Student: A methionine on a target helix has several binder side chains gathered around it. What is this site?

The target is ribosomal protein uL13 from Picrophilus torridus: MIYIDASNHIYGRLSSYVAKKLLNGESITIVNASKVVITGRKEFIIDKFNNLRNTGSIRKGPYYPKTADRILKRSIGDMLPKKKTHGMEALKRCMVYANVPKSLENKNFERIESAMNKKVTGFITLGEISKILGETYE

The starting binder is a nanobody: QVQLVESGGGLVRTGGSLRLSCAASGSSYSIYTVKWYRQAPGLQREWIATIDFMGTTAYASSVEGRFTGSRENEETVYLYLNNLEPEDTAVYYCEVTDQRTRETYWGQGTQVTVSS

Co-folded model of the target and the binder:
Amino acid sequence: MIYIDASNHIYGRLSSYVAKKLLNGESITIVNASKVVITGRKEFIIDKFNNLRNTGSIRKGPYYPKTADRILKRSIGDMLPKKKTHGMEALKRCMVYANVPKSLENKNFERIESAMNKKVTGFITLGEISKILGETYE
Amino acid sequence: QVQLVESGGGLVRTGGSLRLSCAASGSSYSIYTVKWYRQAPGLQREWIATIDFMGTTAYASSVEGRFTGSRENEETVYLYLNNLEPEDTAVYYCEVTDQRTRETYWGQGTQVTVSS
């Protein structure tokens, strides 16, 4: 079991790293998914996620997830091969939490150096995105 | 309705490069995830790369470092194939997943042939 504190990790790099480890048979628990960052222009990123919310409002398909933990877990799942059984089994070995649950407060969490954000500006957290997705003006 | 056009395949020498494209169009262009697969004669289809709707990439170990995926725009994803070897000879397919409906669509495939 690998325990990761996802704070200040770049969304895409972390998702790709975790997916690769899951395909290799590892089990992973991720905390602080709300503090994962997406780098880039905030307006562009927000617009992309708003489009998912708006297009998912009809009876034809599932709504896009609105919480940081589910957003990150879906990103990880999207990196995995289509092969249904293999991908589903790998994703089941991944647990994602938005914050740190009480049961895990004393665990030693790793940080993935290659996925760490080095920027001081030009990013938005999954927590901020989750808040935006939860605000509906329709 | 999602319409897919794959292109960019061809014949190249060992060490050569190609750029494959997967163009998807429909009512919600910006929310597609693209996965690349390849199938050599007599083998099962092999996943090689994913480019999600945000441009995040993942690669199979067999192609990592040599193949690079990128999202050009809302409709088009490229897969750059570098340092090609004869073992990369296959039909390359894109699979497009609509993130709203979770429905998937396949392209017709584009042949890549790498000569010695």

Tutor: That is target M79, touched by binder T50, D52, T56 and A58 in CDR2, numbering sequentially along each chain. Nearby, the target offers greasy F49 and L52 and charged K20, K48, R74 and D78. All structures and outcomes here are computed, not measured. Each trial is compared with the reference, the best design so far.

Student: Assume Y29N and T57P are introduced. Is binding predicted to drop?

Tutor: No, it's predicted to rise, and both enter the reference. Neither residue at CDR1 position 29 holds a steady contact, while proline in CDR2 gives up a backbone hydrogen bond to target S16. The contacts don't explain the gain, though proline may stiffen the loop.

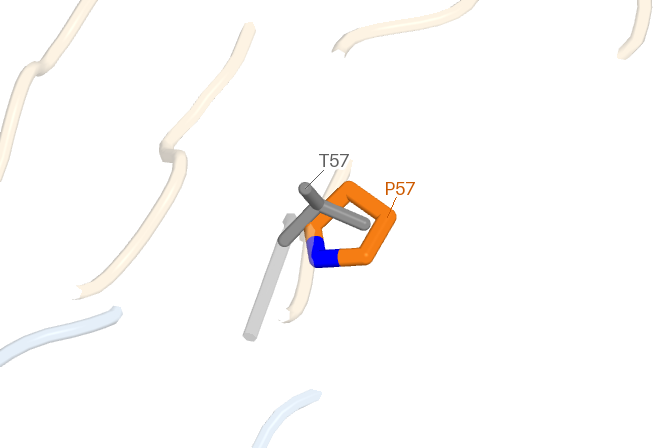
T57P, with no target residue close enough to draw; close-ups show old side chains gray, new ones orange and target residues blue. These views use one predicted model apiece and draw its polar contacts as dashes; the text counts only contacts that most of the models share.

Student: Give me a call on R100H: keep, cut, or indifferent?

Tutor: Cut; predicted binding worsens. In CDR3, arginine reaches target T55 and the N54 backbone. The shorter histidine contacts target N51 and L52 instead, apparently a poorer trade.

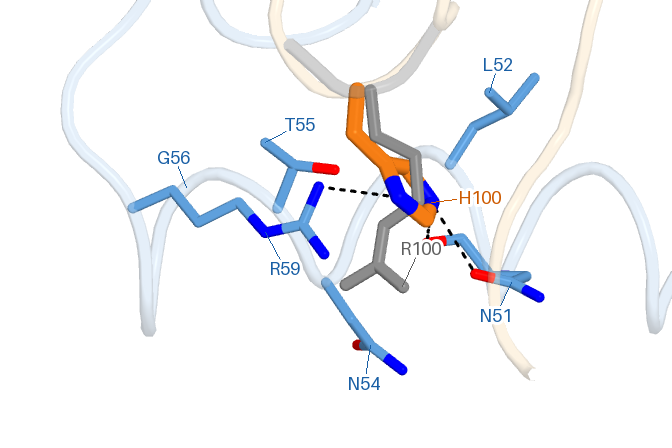
R100H near target N51, L52, N54 and T55.

Student: Say whether M54V with E95G hurts or helps.

Tutor: It hurts predicted binding badly, leaving no reliable pose. Binder M54 had rested against target K48, while E95 only grazed K82. Valine's shorter reach or a glycine loosening the base of CDR3 could be responsible.

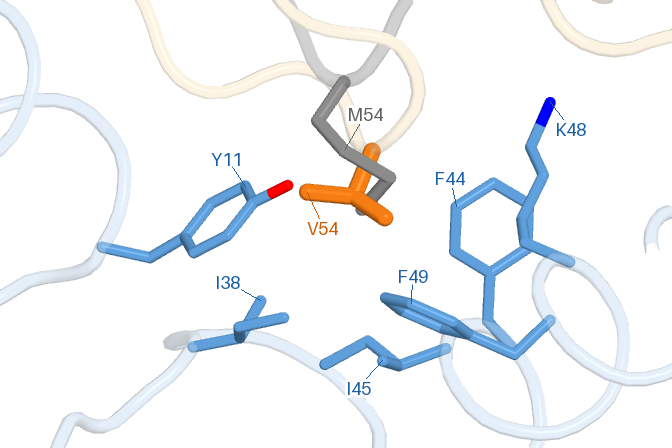
M54V near target Y11, I38, K48 and F49.

Student: P57T with Q99E: good idea or bad?

Tutor: Bad; predicted binding drops. Threonine regains its bond to target S16. In CDR3, Q99 had hydrogen-bonded to target R74 and D78; glutamate forms a salt bridge with the first but shares the second's charge. Either substitution could be at fault.

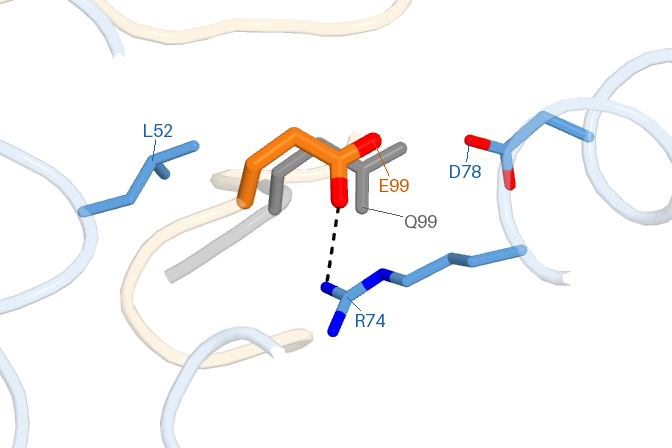
Q99E near target L52, R74 and D78.

Student: Assume K35R and F53E go in. Is binding predicted to drop?

Tutor: Yes, it is. Arginine in CDR1 adds a bond to the target's L80 backbone but approaches the positive K82. Glutamate in CDR2 loses the ring's packing on target F49 and L52 and sits near the negative D78. Both plausibly cost something.

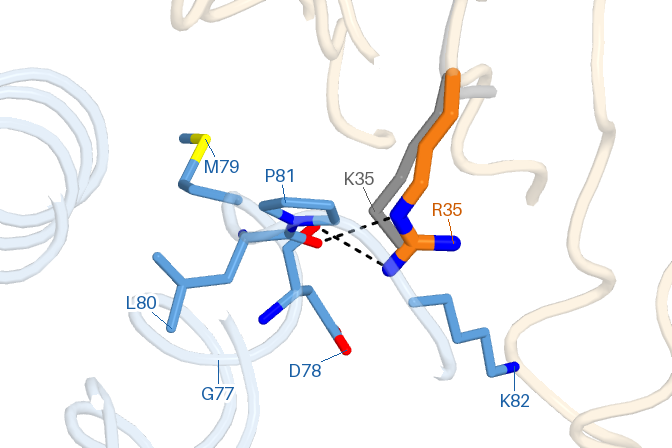
K35R near target D78, L80 and K82.

Student: Your call on D52N with M54I?

Tutor: Cut; binding is predicted to worsen. Asparagine still touches target M79, and isoleucine shifts from target K48 to Y11 and I38. Binder T50 loses its bond to the M79 backbone and W47 its contact with target L23, suggesting a less snug fit.

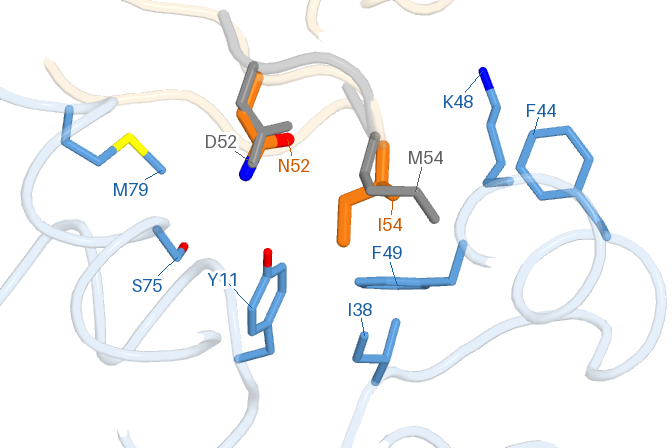
D52N and M54I near target Y11, I38, K48 and M79.

Student: Does T33M with R100K hurt or help?

Tutor: It hurts, by prediction. Methionine in CDR1 gains packing on target D78, but lysine loses the bond to target N54 and only brushes T55. Binder I31 also leaves target N51 and L52. Both replacements of R100 have fared poorly, so arginine may suit that spot.

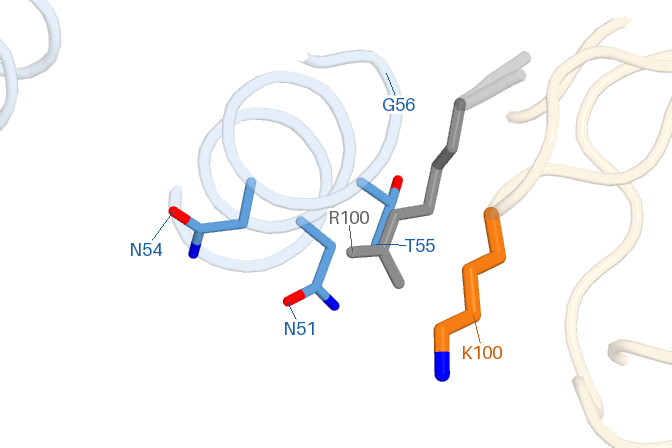
R100K near target N51, N54 and T55.

Student: E95K with T101F: good idea or bad?

Tutor: Very bad; predicted binding falls steeply, with no dependable pose. One reverses a charge close to target K82; the other puts a bulky ring where CDR3 meets target R59. Both trials changing E95 collapse, though neither isolates it.

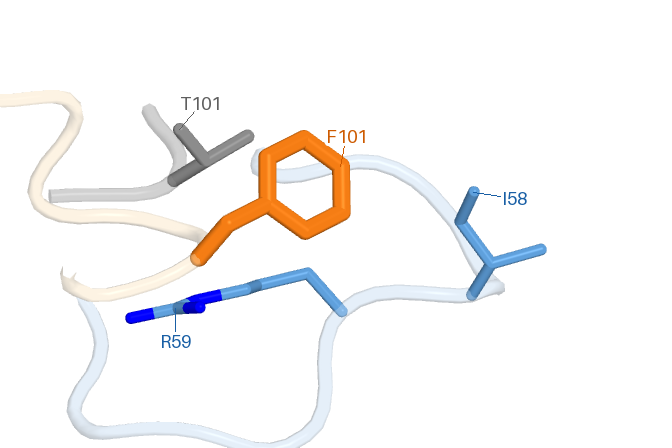
T101F near target I58 and R59, with the variant laid onto the earlier design's pose.

Student: Assume A58L is introduced. Is binding predicted to drop?

Tutor: No, it's predicted to rise greatly, and L58 joins the reference. Alanine touched target S16 and M79; leucine spans M79 and K20, probably burying the greasy stem of that lysine. Neighboring binder Y59 gains a backbone hydrogen bond to K20.

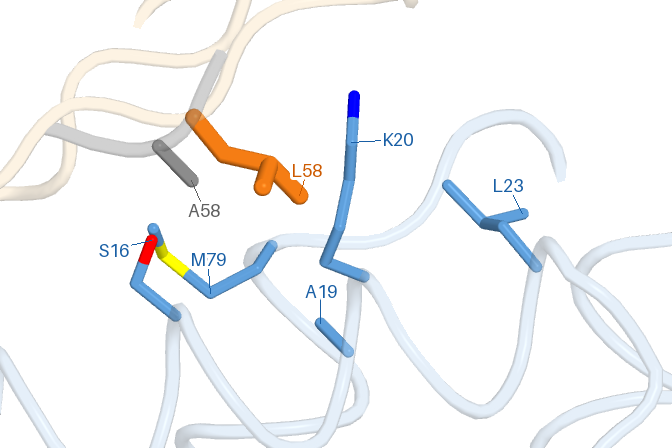
A58L near target S16, K20, L23 and M79.

Student: Keep, cut, or indifferent on R102Y with E103D?

Tutor: Indifferent; predicted binding is flat, so the reference stays. In CDR3, tyrosine removes a like charge beside target R74 and hydrogen-bonds to D78 and K82. The shorter aspartate loses a salt bridge to target R59. The effects may cancel.

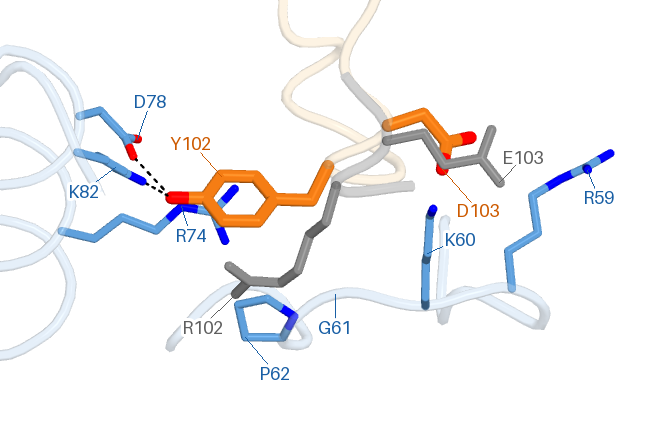
R102Y and E103D near target R59, R74, D78 and K82.

Student: Say whether T50K hurts or helps.

Tutor: It hurts predicted binding severely, and no credible pose remains. Threonine both packs against target M79 and hydrogen-bonds to its backbone. A long, charged lysine probably cannot fit there.

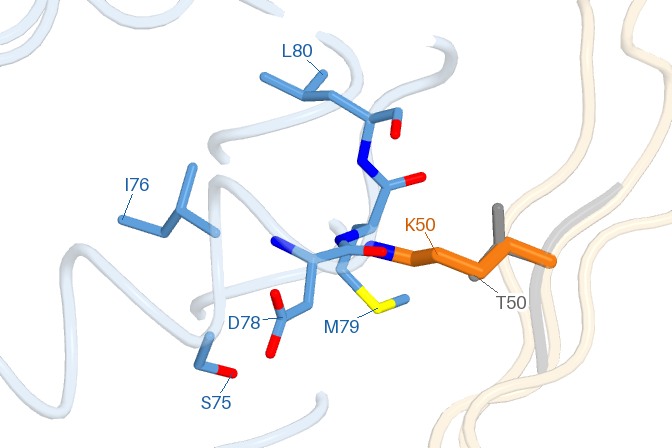
T50K near target D78, M79 and L80, with the variant laid onto the earlier design's pose.

Student: V34T with F53W: good idea or bad?

Tutor: Good; predicted affinity rises, and both are carried forward. CDR1 position 34 has no steady contact either way. Tryptophan lies against target K48 and F49, where phenylalanine had K48 and L52, and a backbone bond to K48 goes. The broader ring may fit better, but its effect isn't isolated.

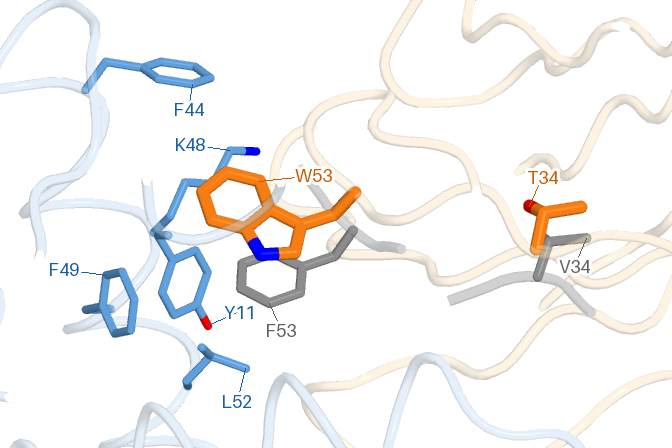
F53W and V34T, with target K48, F49 and L52.

Student: Assume T104I goes in. Is binding predicted to drop?

Tutor: No, it's predicted to stay level, so T104 stays. Without a hydroxyl, this CDR3 position loses its hydrogen bond to target K82, which seems dispensable.

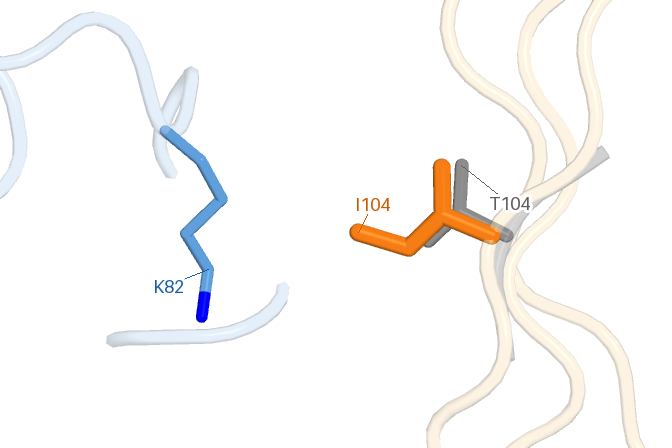
T104I near target K82.

Student: Your call on S30G with M54L?

Tutor: Indifferent; predicted binding is flat, and neither is kept. Glycine loses CDR1's backbone bond to target K48. Leucine trades target I38 for Y11, one hydrophobic contact for another.

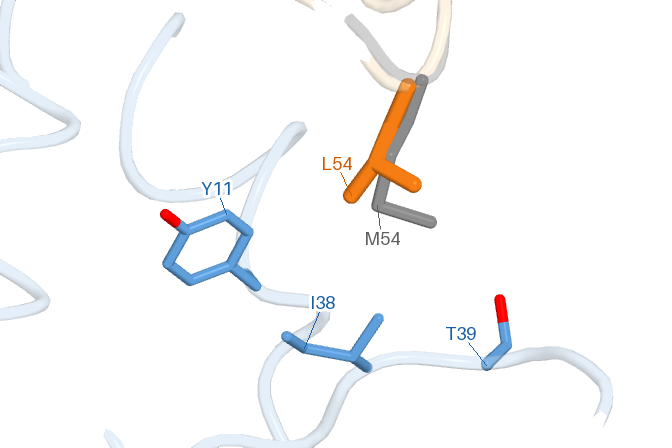
M54L near target Y11, I38 and T39.

Student: Does N29Y with Q99E hurt or help?

Tutor: Neither, by prediction, so the reference stands. Asparagine only skimmed the target; tyrosine hydrogen-bonds to target D47 and packs on K48 and N51. Glutamate pairs with target R74 but lies beside D78. More contacts bring no net gain.

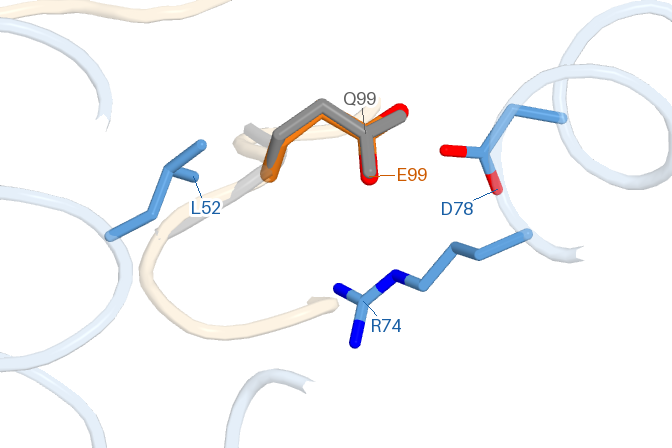
Q99E, from the trial with N29Y, near target R74 and D78.

Student: N29S with Q99E: good idea or bad?

Tutor: Neither, really; predicted binding holds steady and the reference is unchanged. Serine makes no lasting contact, and glutamate again sits between opposite charges. Position 29 appears tolerant.

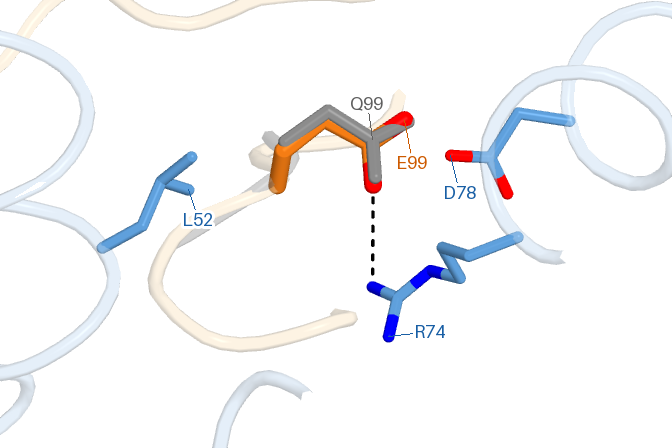
Q99E, from the trial with N29S, near target R74 and D78.

Student: Assume Q99E alone. Is binding predicted to drop?

Tutor: No, it's predicted to stay level, and Q99 stays. Glutamine only brushes this reference's target patch; glutamate gains a backbone bond to target R74, perhaps offset by repulsion from D78. That hints that losing P57 caused the earlier drop, though the reference was different then.

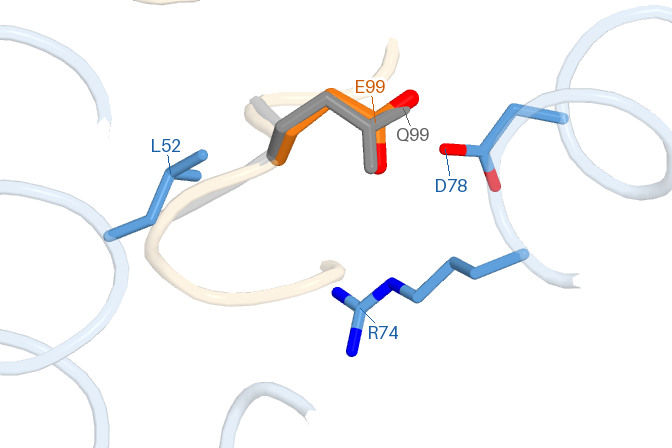
Q99E alone near target L52, R74 and D78.

Student: Which design comes out best?

Tutor: The one carrying Y29N, V34T, F53W, T57P and A58L, predicted to bind far better than the start: QVQLVESGGGLVRTGGSLRLSCAASGSSNSIYTTKWYRQAPGLQREWIATIDWMGTPLYASSVEGRFTGSRENEETVYLYLNNLEPEDTAVYYCEVTDQRTRETYWGQGTQVTVSS

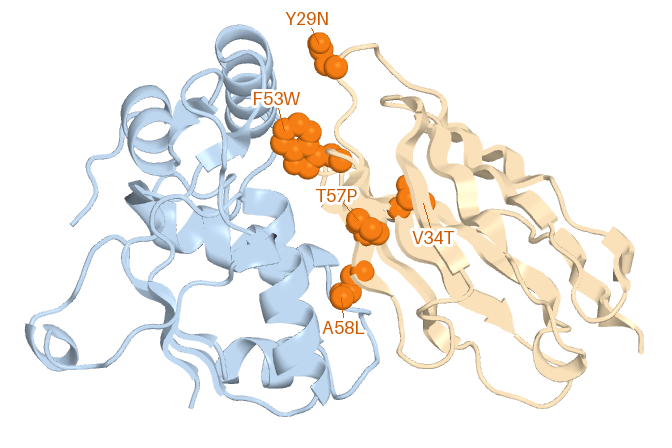
The final complex, target pale blue and binder pale orange, with side chains that differ from the start as orange spheres.

Student: So what does this target want?

Tutor: The predictions favor a close-fitting CDR2 around target M79. The clearest evidence is for a small threonine at binder 50 and a leucine at 58 reaching target K20. Paired substitutions also support a large aromatic at 53 against target K48 and F49, proline at 57, and methionine or leucine at 54.

Around that core, they favor keeping binder R100 by target T55 and K35 on the backbone of target D78 and L80. The favored design also retains framework W47 against target L23 and P81, and salt bridges from binder E64 and E74 to target K20 and K48, though no trial tests these. Binder positions 29 and 104 look forgiving.

Avoid lysine at binder 50, and be wary of an acid at 53 or of replacing E95. Expect little from an acid at 99, where target R74 comes with D78 beside it.